The target is a PepSY domain-containing protein from Lactobacillaceae: MDNVAQQEVTQREMMKIIGLFRKNGFRGEYETFDRGEVQDEYMVVLTDEKSGVKGLFKVDLGTGSIEFQHVVMD

The starting binder is a nanobody (VHH) of 119 residues: QVKLQESGGGLVQPGESLTLSCAVSVRVEDVFVLGWYRQAPGKQREMVASIFSGGATLYLDSVKGRFTVSRDNTKNTVKLQMNSLKPEDTAIYYCNAVYTESSRAQQYWGQGTQVTVSS

Folding the sequences together gives this model.
Amino acid sequence: MDNVAQQEVTQREMMKIIGLFRKNGFRGEYETFDRGEVQDEYMVVLTDEKSGVKGLFKVDLGTGSIEFQHVVMD
Amino acid sequence: QVKLQESGGGLVQPGESLTLSCAVSVRVEDVFVLGWYRQAPGKQREMVASIFSGGATLYLDSVKGRFTVSRDNTKNTVKLQMNSLKPEDTAIYYCNAVYTESSRAQQYWGQGTQVTVSS
């Protein structure tokens, strides 16, 4: 059921985000999907398949942009 | 320590091309992300192009279609091919590497190379 106080990222949104990453050549495991501060903005943690490194990325589905932020350390 | 050394900057006319090169002291395929940043006078440093260990690339919107980042694993270099240069591309260009080792991630910067596009 819906979380009225906070809107979770939907499966449709996740698939669009994954598609955008794959279009830009990323391969790996998607660890988390969170909403950003503005509409169409998301924060995504991706574990890169080749390196095993977790990166935090800012994604804007409106513009189709991905911006690497920093490495996520465990 | 990862050492980065840029080359290939210079003065060109609008519409011309330049190739920047960055020599990397570790195997480029072992670096999580290698990239090019630029900084013009009075502006903040911005990412221009990045290439990730798996081959993914990201570009600043204003350079998409004109700039291409690539790496040469044999020569241990990363390159930035800059075509159709505009005065707006004038800046110091920096090579950047995010290298991970054990449980640490470190960021390394080159000294920069000047690109000037005059009219």

Numbering is sequential along each chain and follows no antibody scheme. The site on the target combines strand residues, among them Asp48, Val53, Phe57, Ile66, Phe68 and Val71, with the helical Asn24 and the loop residues Gly25, Phe26, Ser51 and Met73. The starting binder meets this largely hydrophobic surface with all three CDR loops. Every structure and binding outcome here comes from computation, with no experimental measurement behind it. Each candidate makes one swap in the template, meaning the best design up to that point, and is compared with it.

Swapping Arg104 to Ser in CDR3 gives a better predicted binder. Both side chains only graze the target's Met73, so the contacts do not explain the gain. A long, charged side chain may simply have little to offer at this edge of the site. Ser104 goes into the template.

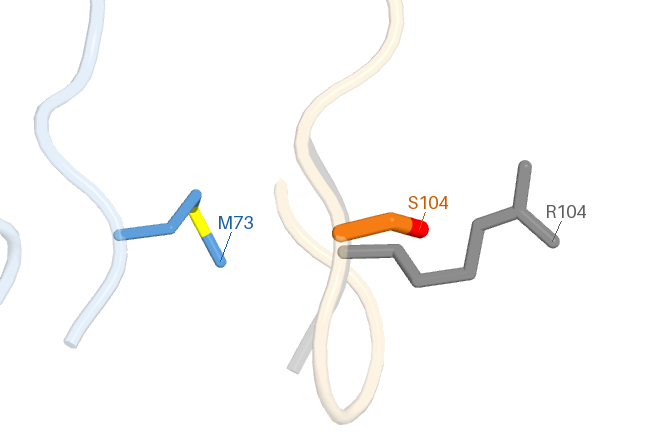
Arg104 to Ser beside the target's Met73, with the old side chain in gray, the new one in orange and target residues in blue. Dashes in these pictures mark polar contacts in a single prediction; the discussion ignores those that don't recur across predictions.

With Phe52 to Ala in CDR2, the candidate is a much poorer predicted binder. The template's phenylalanine nestles against the target's Phe26, Phe57 and Phe68, while the alanine version cannot be placed on the target with confidence. A methyl group is probably far too small to stand in for a ring in this aromatic cluster.

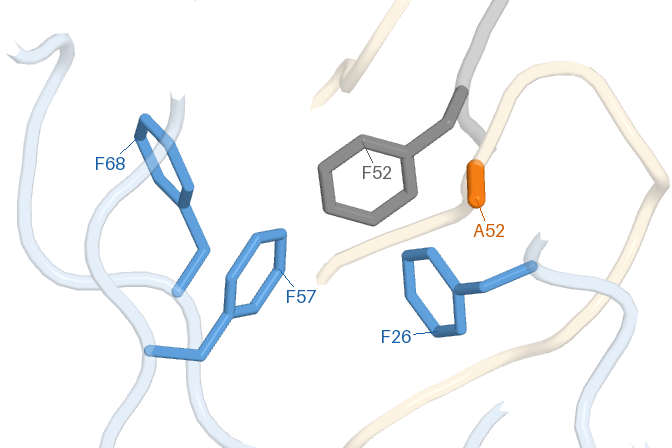
Phe52 to Ala, shown with the target's Phe26, Phe57 and Phe68.

Phe52 to Leu also makes a much poorer predicted binder, again without a reliable binding mode. Leucine restores much of the hydrophobic bulk, but it is branched where phenylalanine is flat. This suggests that the target's Phe26, Phe57 and Phe68 need a partner of the right shape as well as a greasy one. The template keeps Phe52.

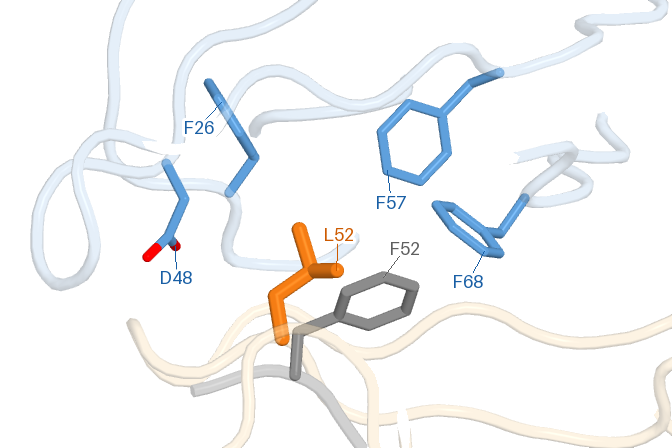
Phe52 to Leu, with Phe26, Asp48, Phe57 and Phe68 of the target.

The candidate carrying Leu58 to Val, in CDR2, is a far poorer predicted binder. Leucine lies against the target's Asn24, Phe26 and Ile66. Valine holds on to Phe26 and Ile66 but no longer reaches Asn24, and over in CDR3 the binder's Thr100 loses touch with the target's Val71. A shorter side chain that branches next to the backbone seems to fill this space less well.

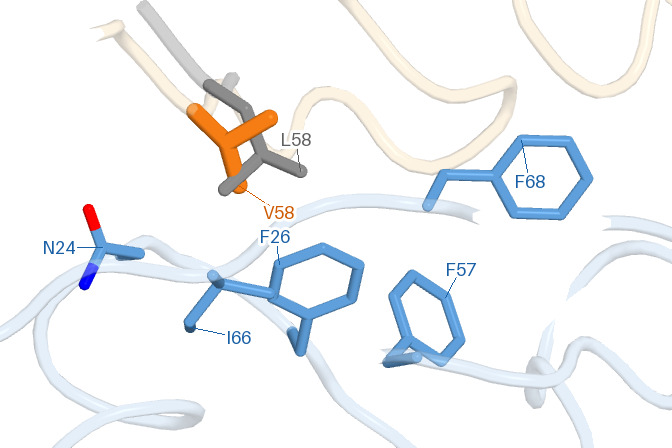
Leu58 to Val among the target's Asn24, Phe26, Phe57, Ile66 and Phe68.

Changing Leu58 to Ile likewise yields a much poorer predicted binder. Like valine, isoleucine touches the target's Phe26 and Ile66 and misses Asn24. The binder's framework Arg71 also comes near the target's Lys50, putting positive charges close together. Since isoleucine and leucine are the same size, the position of the branch probably matters. Leu58 stays.

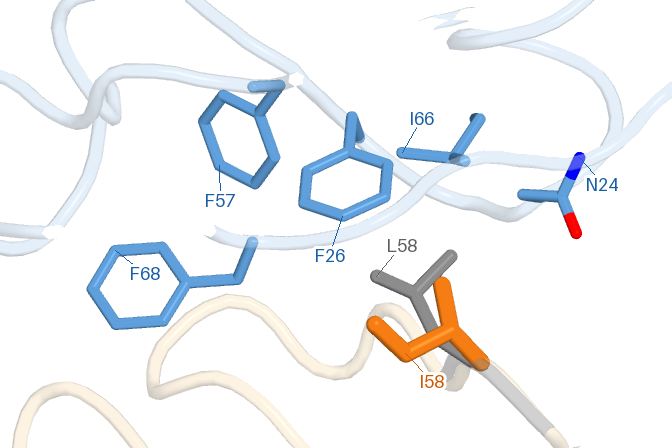
Leu58 to Ile, with target residues Asn24, Phe26, Phe57, Ile66 and Phe68.

In CDR1, Phe32 to Tyr produces a better predicted binder. The ring rests on the target's Val53, Phe68 and Val71 both before and after the swap. The added hydroxyl makes no identified hydrogen bond, so the contacts leave the improvement unexplained, though tyrosine does preserve the flat ring that covers this hydrophobic patch. Tyr32 joins Ser104 in the template.

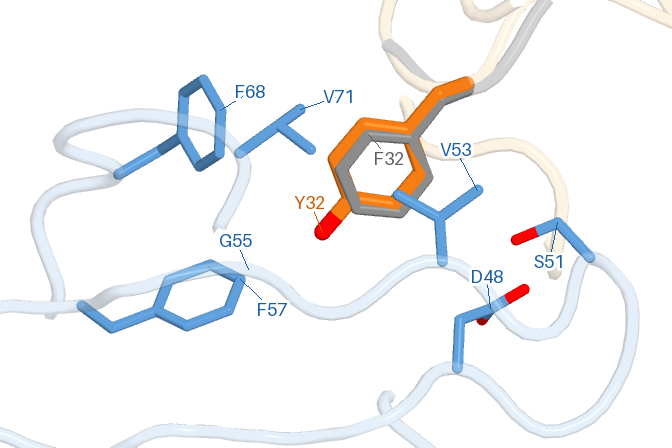
Phe32 to Tyr, with the target's Asp48, Ser51, Val53, Gly55, Phe57, Phe68 and Val71.

Replacing the binder's Ser53 with Ile, in CDR2, makes the candidate a better predicted binder. Serine forms a hydrogen bond to the target's Asp48, and isoleucine gives that up to lean on the target's loop residue Ser51. A hydrogen bond near the rim of an interface competes with water and often contributes little, so a close nonpolar contact may be worth more here. The template now carries Ser104, Tyr32 and Ile53.

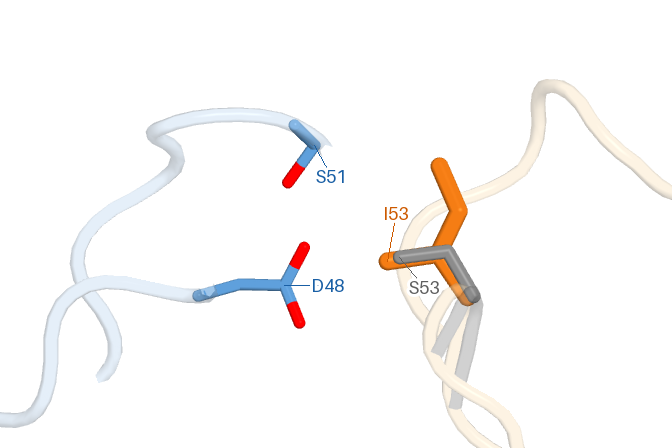
Ser53 to Ile next to Asp48 and Ser51 of the target.

Ala56 to Glu, also in CDR2, results in a far poorer predicted binder. Alanine sits against the target's Gly25 and Phe26. Glutamate keeps Phe26, trades Gly25 for Lys50 and brings its negative charge close to the target's Asp48.

The whole nanobody shifts as well. Its Tyr32 comes off the target's Phe68 and Val71, and the backbone hydrogen bond between its Thr57 and the target's Asn24 breaks. New contacts, from the binder's Met47, Phe52 and Leu58 to the target's Glu67, Val53 and Phe57 respectively, do not make up for this. Extra bulk in a tight spot is a likely cause, perhaps aggravated by charge repulsion.

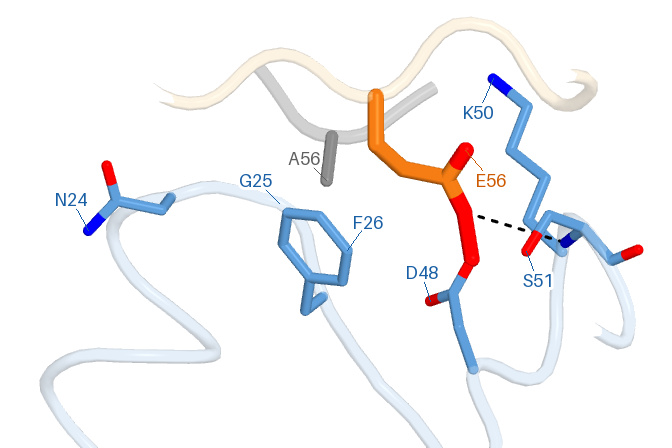
Ala56 to Glu, with the target's Asn24, Gly25, Phe26, Asp48, Lys50 and Ser51.

With Tyr32 to Thr, the candidate is a much poorer predicted binder. Tyrosine spans the target's Val53, Phe68 and Val71, whereas threonine reaches only Val53. The effects spread: the binder's Ala56 leaves the target's Gly25, Thr100 leaves Val53, and Thr57 loses its backbone bond to Asn24. The binder's Met47, Leu58 and Val98 pick up the target's Glu67, Phe57 and Val71 respectively, but the ring appears to be needed to seat the neighboring loops.

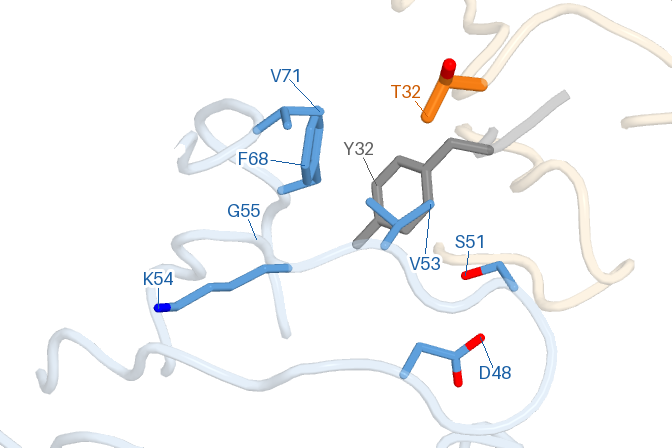
Tyr32 to Thr, shown with target residues Asp48, Ser51, Val53, Lys54, Gly55, Phe68 and Val71.

Swapping the binder's Ile53 to Tyr gives a poorer predicted binder. Tyrosine retains isoleucine's contact with the target's Ser51 and adds Lys50, so touching more of the target does not by itself help. The contacts show no clear reason for the decline, although a compact aliphatic side chain may fit this loop more comfortably than a long ring. Ile53 remains in the template.

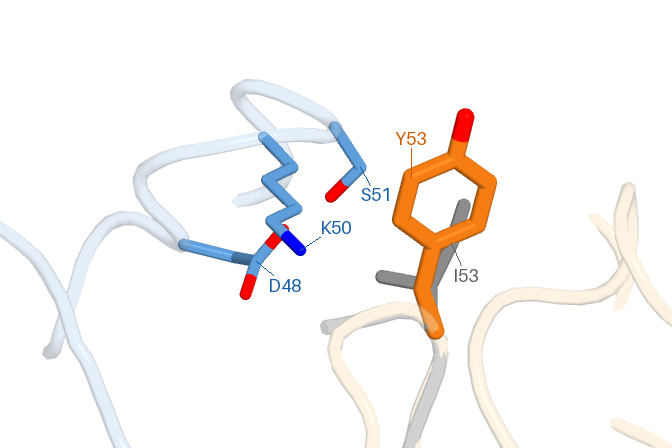
Ile53 to Tyr near the target's Asp48, Lys50 and Ser51.

Tyr32 to Trp leaves the candidate a far poorer predicted binder. Tryptophan still meets the target's Val53 and Val71 but loses the Phe68 contact that tyrosine makes, and the binder's Thr100 parts from both valines. The binder's Leu58 gains the target's Phe57, and its Lys64 gains a hydrogen bond to the backbone of the target's Gly64. The double ring may crowd CDR3 off the patch, which would make a single ring the best size at position 32.

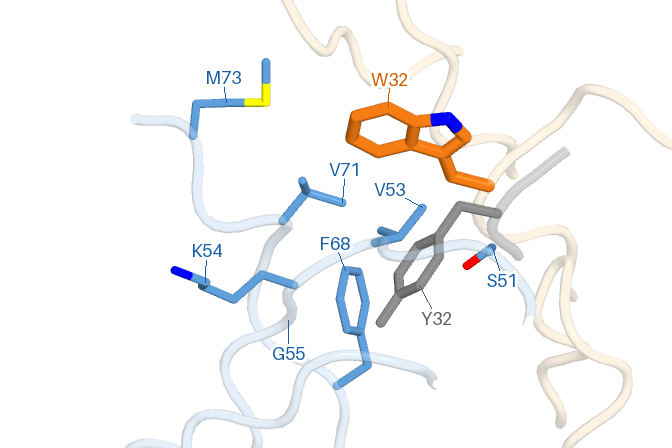
Tyr32 to Trp, with Ser51, Val53, Lys54, Gly55, Phe68, Val71 and Met73 of the target.

A much poorer predicted binder comes from Ala105 to Leu in CDR3. Either side chain touches the target's Val71, but with leucine the nanobody settles in a different position and its Thr100 loses the target's Val53 and Val71. Leucine plausibly acts as a wedge, holding the loop away from a surface that alanine lets it approach. The template keeps Ala105.

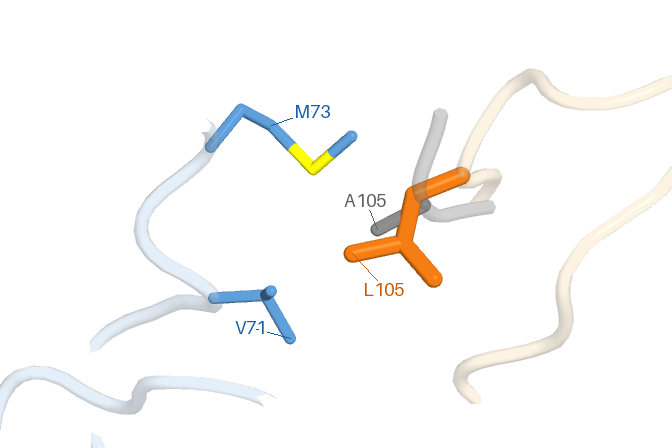
Ala105 to Leu beside the target's Val71 and Met73.

The Phe52 to His candidate is a far poorer predicted binder. Histidine contacts the same target residues as phenylalanine, Phe26, Phe57 and Phe68, so the difference probably lies in the chemistry of the ring. Imidazole is smaller and polar, and its nitrogens would find no good hydrogen-bond partners among phenyl rings. Taken with alanine and leucine, this suggests that position 52 needs a side chain that is both aromatic and nonpolar.

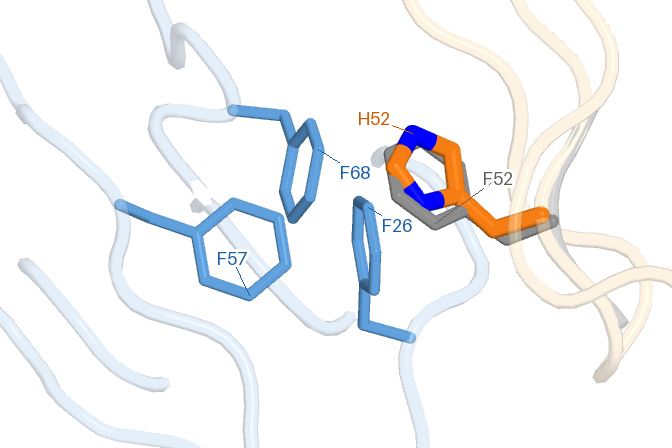
Phe52 to His among the target's Phe26, Phe57 and Phe68.

Swapping Leu58 to Phe makes a much poorer predicted binder. Where leucine fits against the target's Asn24, Phe26 and Ile66, the phenylalanine version has no dependable placement, so its contacts cannot be read. The ring may be too large for the space. Valine, isoleucine and phenylalanine are all hydrophobic, which points to leucine's particular shape as the requirement.

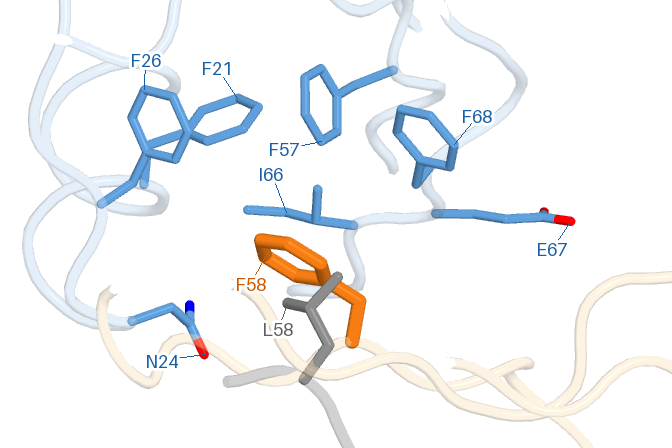
Leu58 to Phe, with the target's Phe21, Asn24, Phe26, Phe57, Ile66, Glu67 and Phe68.

With Ala56 to Thr, the result is a much poorer predicted binder. Alanine lies close on the target's Gly25 and Phe26, but with threonine the modelled complex is too uncertain to interpret. Threonine is uncharged and only modestly larger, so repulsion from the target's Asp48, seen with glutamate, cannot be the whole problem at this position. Lack of room could account for both.

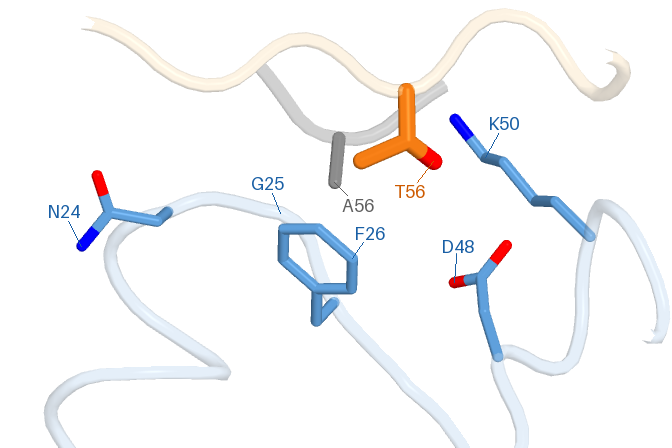
Ala56 to Thr, shown with Asn24, Gly25, Phe26, Asp48 and Lys50 of the target.

Ala56 to Ile is a far poorer predicted binder too, with no trustworthy model of how it sits on the target. Charged, polar and now hydrophobic replacements all fare badly, and all are larger than alanine. The likely reason is that the binder passes so close to the target's Gly25 and Phe26 that little more than a methyl group fits. Ala56 is kept.

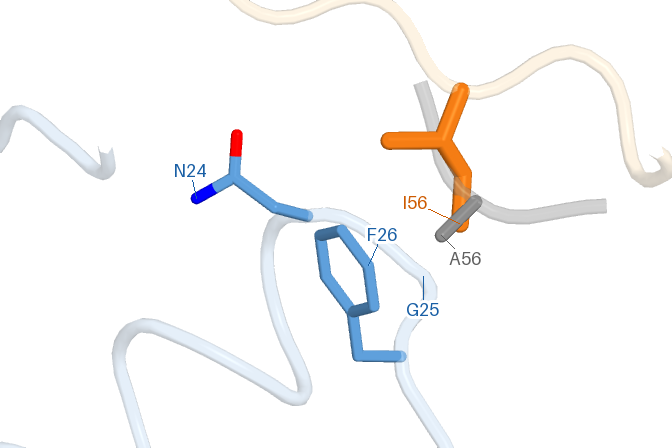
Ala56 to Ile by the target's Asn24, Gly25 and Phe26.

The best design overall combines Arg104 to Ser, Phe32 to Tyr and Ser53 to Ile. It is a far better predicted binder than the starting nanobody, and its interface is modelled with confidence.

Its sequence is: QVKLQESGGGLVQPGESLTLSCAVSVRVEDVYVLGWYRQAPGKQREMVASIFIGGATLYLDSVKGRFTVSRDNTKNTVKLQMNSLKPEDTAIYYCNAVYTESSSAQQYWGQGTQVTVSS

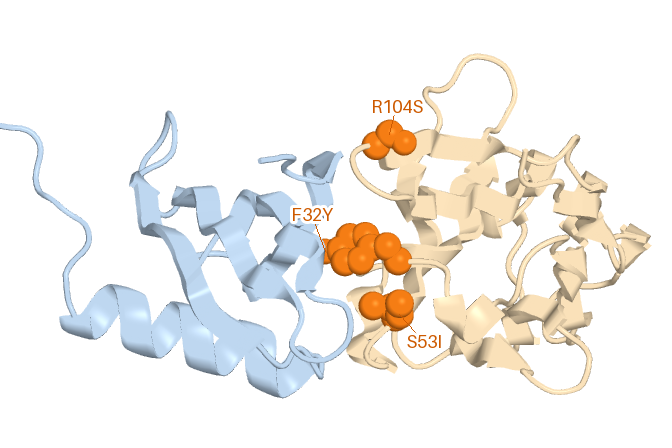
The whole final complex, with the target in pale blue, the binder in pale orange and the side chains that differ from the start as orange spheres.

Against this target, the predictions favor a closely fitted, mostly hydrophobic interface with CDR2 at its core. The binder's position 52 wants phenylalanine against the target's Phe26, Phe57 and Phe68, and position 58 wants leucine against Asn24, Phe26 and Ile66. Between them, a small Ala56 lies on Gly25 and Phe26, and Thr57 pairs backbone to backbone with Asn24. Binder position 53 does best with a compact nonpolar isoleucine on the target's Ser51.

In CDR1, position 32 calls for a single aromatic ring, preferably tyrosine, across the target's Val53, Phe68 and Val71. The binder's Val33 and Val98 also touch Phe68, while Thr100 covers Val53 and Val71, though these positions are not varied here. In CDR3, the predictions prefer a small alanine at 105, on the target's Val71, and serine over arginine at 104.

The swaps they disfavor are added bulk at binder positions 56 and 105, negative charge near the target's Asp48, a polar ring or no ring at 52, a differently branched or larger side chain at 58, tyrosine at 53, and a side chain at 32 that is too small or too large to lie against the target's Phe68.